# Substitutions in a minibinder against endoribonuclease YbeY

The target, YbeY from the Parcubacteria group: MIELEINNQTIFRVSTKKIISLLSLAQKQIKQKGQKNISLAFVSPIQIKKLNKIYRKKDEVTDVLSFEDDGASPELGEIIICVIRAQKQAREFKHSLEKEVLRLALHGYLHLSGYDHVKENEAVEMEALEEKLMHKFYAKN

The starting binder, 65 residues long: SLTRAFARLFLLYRNVKNMVTGDEEMNRIKARTIELWGRVEAGEFSPELAREAKEVLAAYEAATQ

The two are predicted to dock like this:
Amino acid sequence: MIELEINNQTIFRVSTKKIISLLSLAQKQIKQKGQKNISLAFVSPIQIKKLNKIYRKKDEVTDVLSFEDDGASPELGEIIICVIRAQKQAREFKHSLEKEVLRLALHGYLHLSGYDHVKENEAVEMEALEEKLMHKFYAKN
Amino acid sequence: SLTRAFARLFLLYRNVKNMVTGDEEMNRIKARTIELWGRVEAGEFSPELAREAKEVLAAYEAATQ
Repeated sequence: MIELEINNQTIFRVSTKKIISLLSLAQKQIKQKGQKNISLAFVSPIQIKKLNKIYRKKDEVTDVLSFEDDGASPELGEIIICVIRAQKQAREFKHSLEKEVLRLALHGYLHLSGYDHVKENEAVEMEALEEKLMHKFYAKN
Repeated sequence: SLTRAFARLFLLYRNVKNMVTGDEEMNRIKARTIELWGRVEAGEFSPELAREAKEVLAAYEAATQ
């Protein structure tokens, strides 16, 4: 079961139920057991650039950052999304901003669940899983 | 991990940095949050700072329930 807390000071609005539905679908697919608590925050380009510099030593805007919890279950971690960067990517990929935000939330969730894309074979596997889950999610609509 | 505490501290900082209130506890939380975030911005990534961040996050949670 996915428990989701959203911290959104932007004008962008997304269905909490859609995010929970997608992440629950992902949780079933990867066979992750138990309740997982996830926090999701929407931030500006300036804000995520500051976090990316501090956390990853990269002084540049990025689309999503994820921060693992170091504590006991059920806390999984925090996902931080830059909505303006997601909007640019949505235009490039020719799909809705909502779809891109959902895709980035899924990406962050998989990272927090132990998936890695540092090695090229891991990146291919993670990307394929993301595409499968997004396709499966939107096929229900 | 240390990085989640700092991310949550940032989110609290965003909530409180422009807060105006007569509540003494909320003013202490605001001042503490600004101080701790300043240390993160200066490059401090210590377990001690993460513990301090978790303490102010808990105080904020208690004060806003």

The site spans a target helix, carrying Q47, K50, L51, I54 and Y55, and neighboring strands carrying S39, A41, F67 and E78. The target's acidic D69, D70 and E75 form one rim, and its polar N7 and Q9 another. The binder lays helix 1 across this surface, while helix 2 meets the target helix and helix 3 reaches the acidic rim.

Structures and binding outcomes alike are a model's in silico predictions, not measurements. Every substitution is in the binder, and each candidate is built on the running best, initially the starting design.

## L2F + F10N

With L2F + F10N in place, predicted binding is weaker than for the running best. Binder F10 originally rests against target Q47 and L51, while L2 only grazes target D70. The candidate cannot be placed reliably, so its contacts are unknown. Trading a ring for a small polar amide plausibly costs hydrophobic packing, though L2F may contribute.

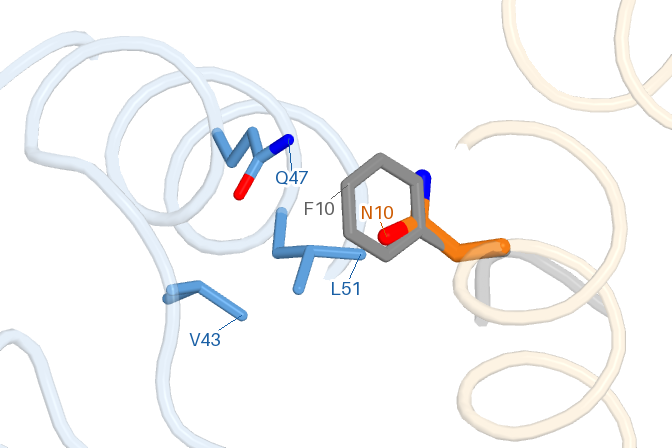
F10N laid onto the earlier design's pose, with the old side chain gray, the new one orange, and target V43, Q47 and L51 blue. In every panel, a dashed line is a polar contact in that particular model; the text counts only contacts that most of the models share.

## T3Y + R4H + R8Y

The computed binding call for T3Y + R4H + R8Y is a loss. In the running best, binder T3 sits against target Y55 and F67, R4 forms salt bridges with target D69 and E75, and R8 pairs with target E78. No dependable pose emerges afterward. Removing two positive charges beside an acidic patch could hurt, as could crowding a tyrosine into threonine's place.

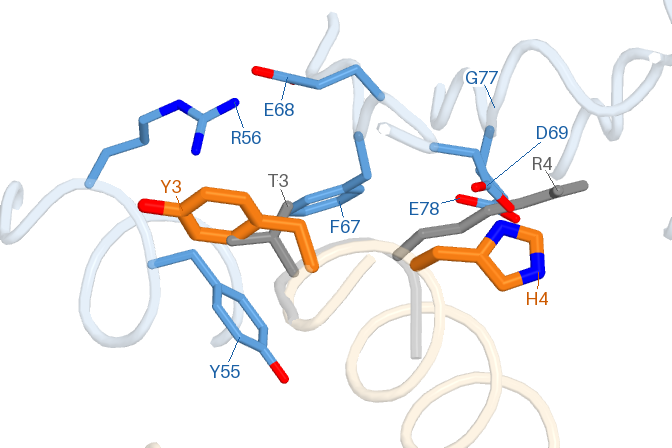
R4H and T3Y with target Y55, R56, F67, E68, D69, G77 and E78.

## S1Q + T3S + A7V

After S1Q + T3S + A7V, the binder is predicted to bind about as before. Binder V7 reaches target Y55, F67 and I80, where alanine meets only F67. However, Q1 loses serine's hydrogen bonds to the target E68 backbone, and S3 keeps target Y55 but lets go of F67. The gains and losses may cancel, and the starting design stays.

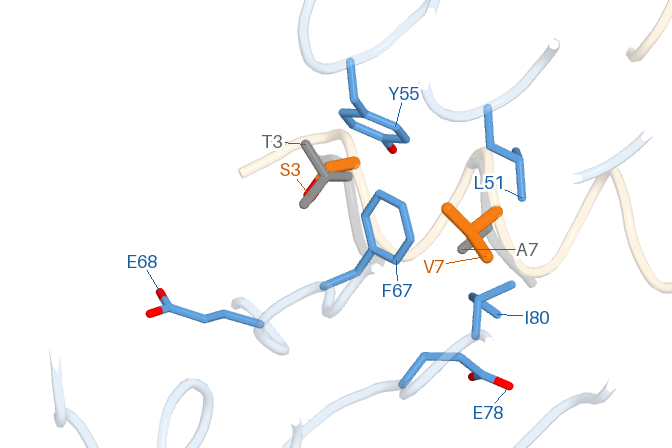
A7V and T3S with target L51, Y55, F67, E68, E78 and I80.

## F45W + K54R

Should F45W + K54R be adopted, the target is expected to be held about equally tightly. Beforehand, binder F45 leans on target I54 and binder K54 pairs with target D70. The substitutions preserve aromatic character and positive charge, which might explain the tie, but the new pose is too uncertain to tell. Neither is kept.

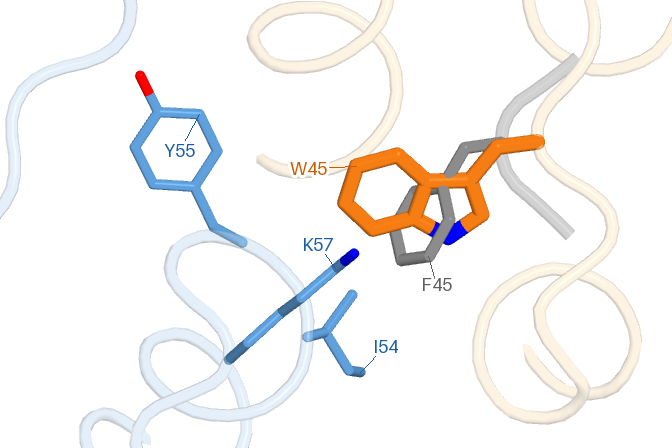
F45W with target I54, Y55 and K57.

## L2K + T3K + F10V

For L2K + T3K + F10V, the prediction is that binding worsens. The model settles on no clear placement, leaving only the old contacts to reason from. Lysine puts a charge where binder T3 meets the rings of target Y55 and F67, and valine may be too short to replace F10 against target Q47 and L51.

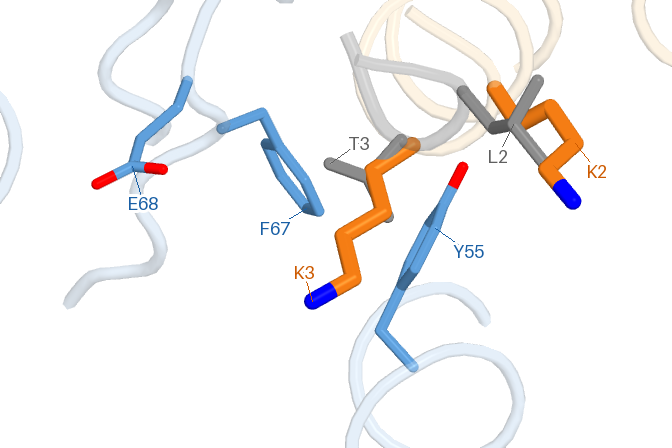
T3K and L2K with target Y55, F67 and E68.

## R4L + E61R

With R4L + E61R in place, modelled binding is stronger, and this becomes the running best. Binder L4 keeps arginine's packing against target F67, D69, G77 and E78, while giving up its salt bridges and its hydrogen bond to target S39. Binder R61 pairs with target E5, where glutamate has no stable partner. Elsewhere, binder R8 gains a bridge to target E75 and binder K54 loses its bridge to target D70.

Leucine may suit the edge of the target's F67 ring, and the charge reversal may anchor helix 3, but their shares cannot be separated.

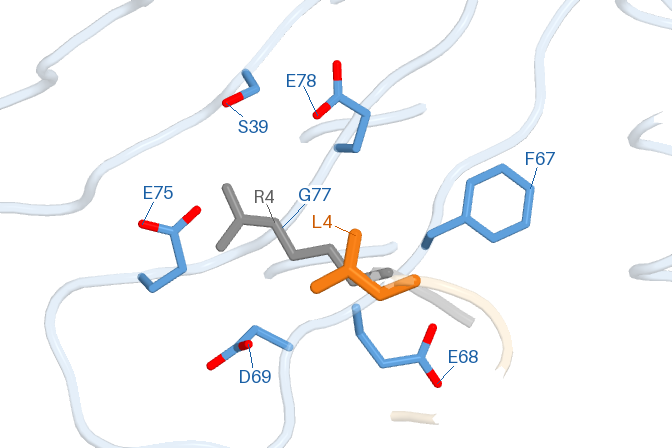
R4L with target S39, F67, E68, D69, E75, G77 and E78.

## F10W + R61D

The predicted binding call for F10W + R61D is a large loss. Binder F10 fits against target Q47, K50 and L51, where tryptophan may be too bulky. Aspartate at 61 cannot keep the salt bridge to target E5 and could repel it. Both explanations are inferences, since the candidate has no trustworthy pose.

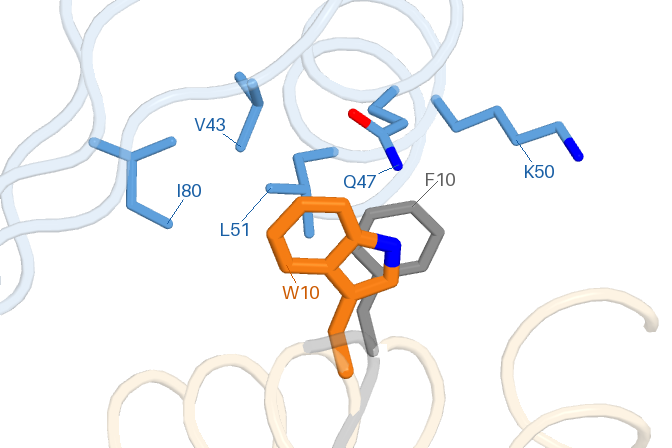
F10W with target V43, Q47, K50, L51 and I80.

## L11D + F45Y + R61W

After L11D + F45Y + R61W, the binder is expected to bind far more loosely. Binder L11 lies against target A41 and E78, an unwelcoming place for a carboxylate, and tryptophan cannot reproduce R61's charge pairing with target E5. Binder F45 only brushes target I54, making it a less obvious suspect. The new contacts are unresolved.

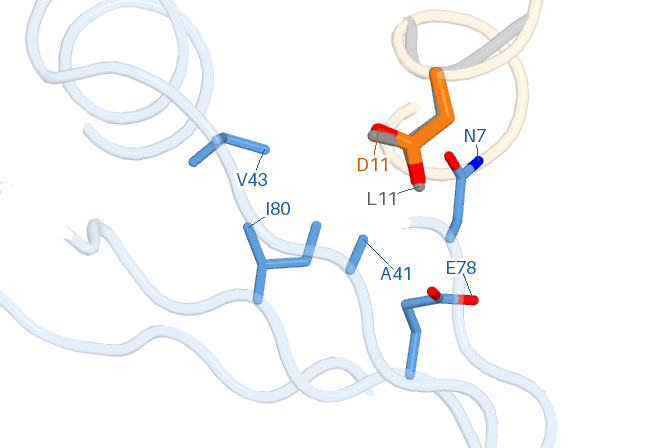
L11D laid onto the earlier design's pose, with target N7, A41, V43, E78 and I80.

## S1N + E41Y

Should S1N + E41Y be adopted, the target is predicted to be held much more weakly. Binder S1 hydrogen-bonds with target E68 and D70, and binder E41 forms a salt bridge with target K50. Tyrosine removes that charge pair, and asparagine may fit the acidic rim poorly. Without a reliable pose, neither can be singled out.

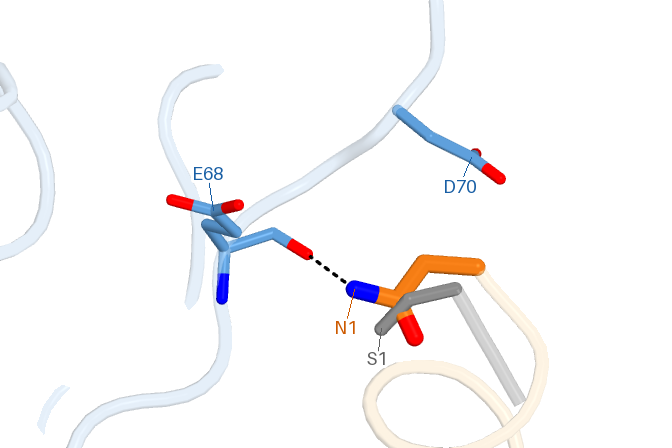
S1N with target E68 and D70.

## A7V + R14N

For A7V + R14N, computed binding improves greatly, and both are carried forward. Binder V7 adds target L51 and Y55 to alanine's contact with F67, apparently filling a hydrophobic hollow. Binder N14 still hydrogen-bonds to target Q47 but drops arginine's bonds to target N7, Q9 and the F42 backbone. The backbone of binder L11 now bonds to target Q9, and S1 settles against target D70.

Valine is a tempting explanation, but it also appears in an earlier tie with different partners, so the credit belongs to the pair.

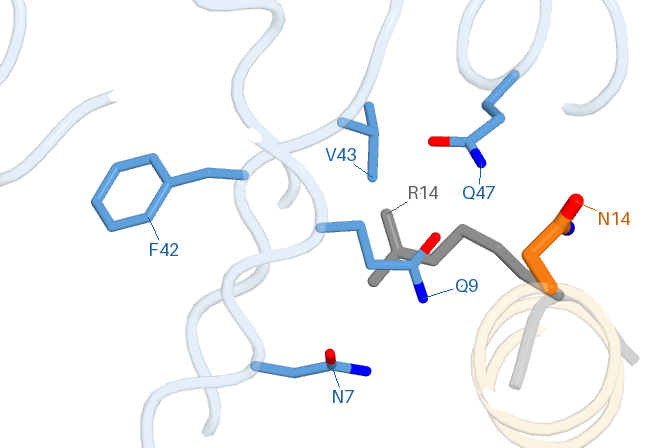
R14N with target N7, Q9, F42, V43 and Q47.

## T3R + E24P

With T3R + E24P in place, predicted binding is weaker than for the running best. Binder R3 retains threonine's contacts with target Y55 and F67 but brings a positive charge near target R56, suggesting repulsion. Binder position 24 has no lasting target contact either way, although proline could disturb helix 2.

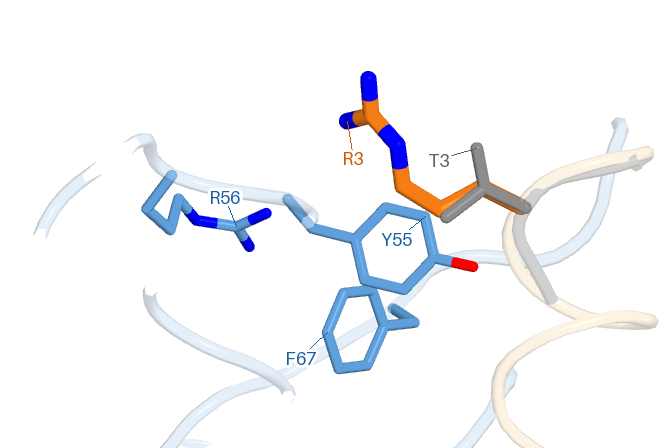
T3R with target Y55, R56 and F67.

## S1Q + L4R + G38A

The modelled binding call for S1Q + L4R + G38A is a large loss. Binder R4 gains salt bridges to target D69, E75 and E78 and hydrogen bonds to target S39 and G77, yet loses leucine's contact with target F67. Q1 loses the backbone hydrogen bond to target D70, and position 38 stays off the interface. Binder R8 swaps target E75 for E5, V7 gains target I80, and L11 leaves target E78.

The contacts alone do not explain so large a drop. One possibility is that the new polar bonds fail to repay the cost of stripping water from charged groups.

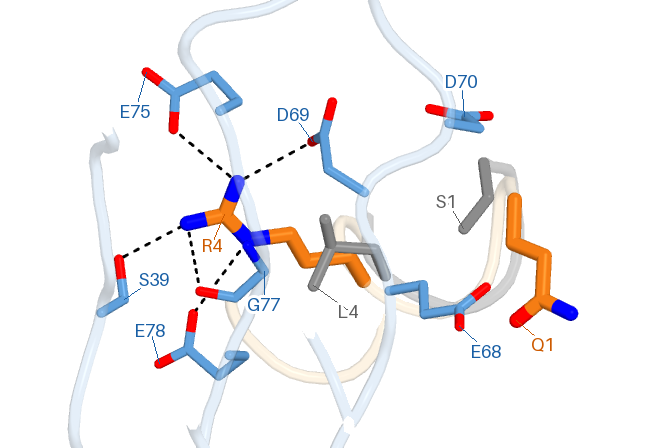
L4R and S1Q with target S39, E68, D69, D70, E75, G77 and E78.

## F10L + R61F

After F10L + R61F, the binder is predicted to bind much more loosely. Leucine is hydrophobic but lacks the flat face that F10 presents to target Q47, K50 and L51, and phenylalanine at 61 offers target E5 no charge. Either loss could matter, and the model gives no firm placement to distinguish them.

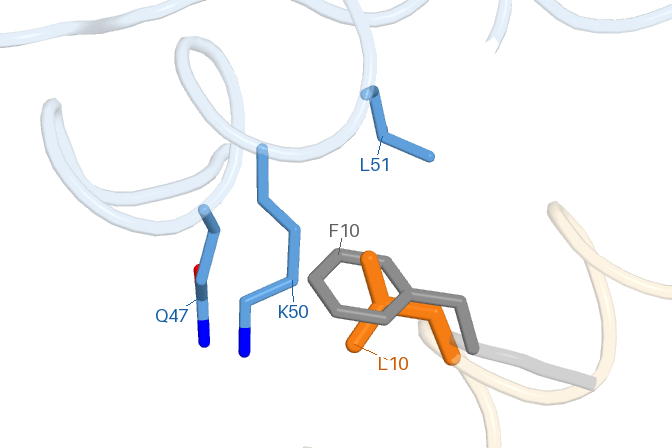
F10L with target Q47, K50 and L51.

## F10N + N15E

Should F10N + N15E be adopted, the expected hold on the target is weaker. Binder N10 still reaches target L51 but loses the ring's contacts with Q47 and K50. Binder E15 gives up asparagine's hydrogen bond to target N7 and merely skims N7 and Q9. Thinner packing and the missing bond may both contribute.

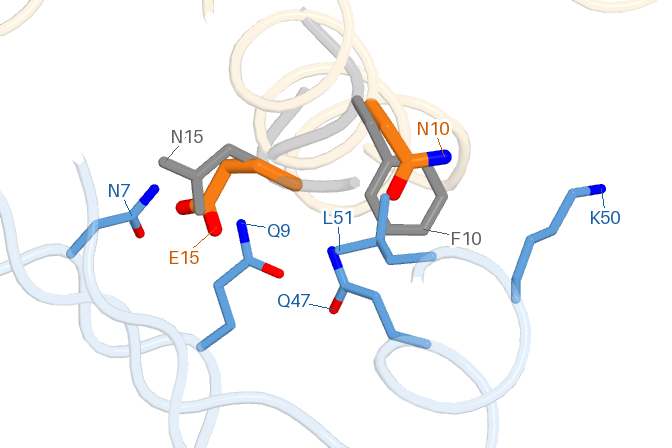
F10N and N15E with target N7, Q9, Q47, K50 and L51.

## V7E + R61Y

For V7E + R61Y, predicted binding worsens sharply. Binder V7 nestles among target L51, Y55 and F67, where burying a carboxylate should be costly. Tyrosine also removes the charge that pairs binder R61 with target E5. This reasoning rests on the old contacts, as the candidate's pose is uncertain.

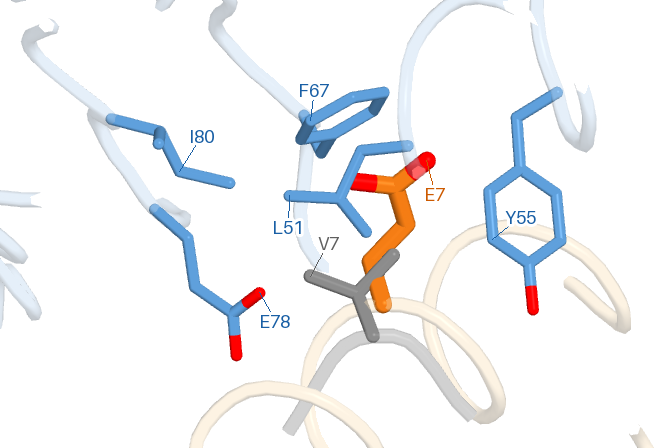
V7E with target L51, Y55, F67, E78 and I80.

## N15R + A42S + F45Q

The computed binding call for N15R + A42S + F45Q is a gain, and all three are kept. Binder R15 preserves the hydrogen bond to target N7 and adds one to the target N8 backbone. Binder positions 42 and 45 make no persistent target contact before or after. Arginine's longer reach is a plausible cause, but indirect effects of the other two remain possible.

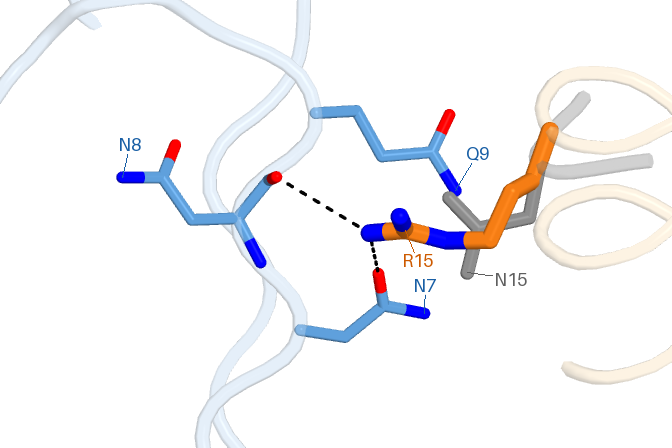
N15R with target N7, N8 and Q9.

## The overall best design

The best design carries R4L + A7V + R14N + N15R + A42S + F45Q + E61R. Its predicted binding is far stronger than the starting design's, and its interface is modelled with confidence.

Its sequence: SLTLAFVRLFLLYNRVKNMVTGDEEMNRIKARTIELWGRVESGEQSPELAREAKEVLAAYRAATQ

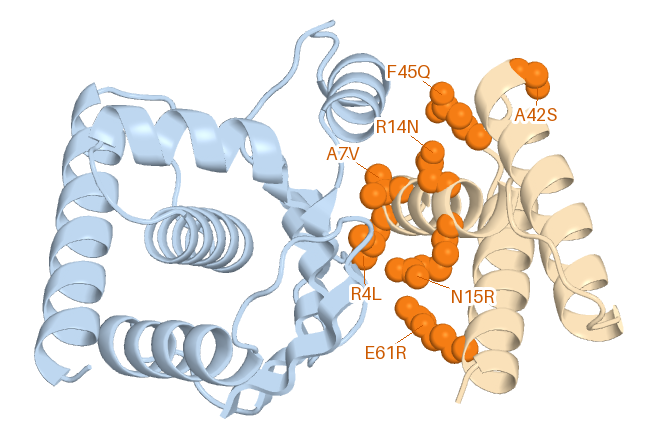
The whole final complex, with the target pale blue, the binder pale orange, and side chains that differ from the start as orange spheres.

## What this target wants from a binder

The predictions favor a largely hydrophobic stripe along binder helix 1. Compact T3 and V7 meet target Y55 and F67, L4 also meets F67, and L11 covers target A41. Binder F10 lies against target Q47, K50 and L51, while W37 on helix 2 covers target I54.

Around that core, they favor matched polar partners: binder R8 with target E78 and S39, R61 with target E5, E41 with target K50, and R15 with target N7 and N8. Small polar S1 and N14 sit by target D70 and Q47, respectively.

They disfavor acids at binder positions 7, 11 and 15, and large or positive side chains at 3. Every candidate that replaces F10, R61, R8 or E41 also fares worse. Arginine at 4 makes more polar bonds than leucine yet belongs to the poorer design in both comparisons, so extra bonds alone are a poor guide. Because all these substitutions come in groups, each single-position preference remains an inference.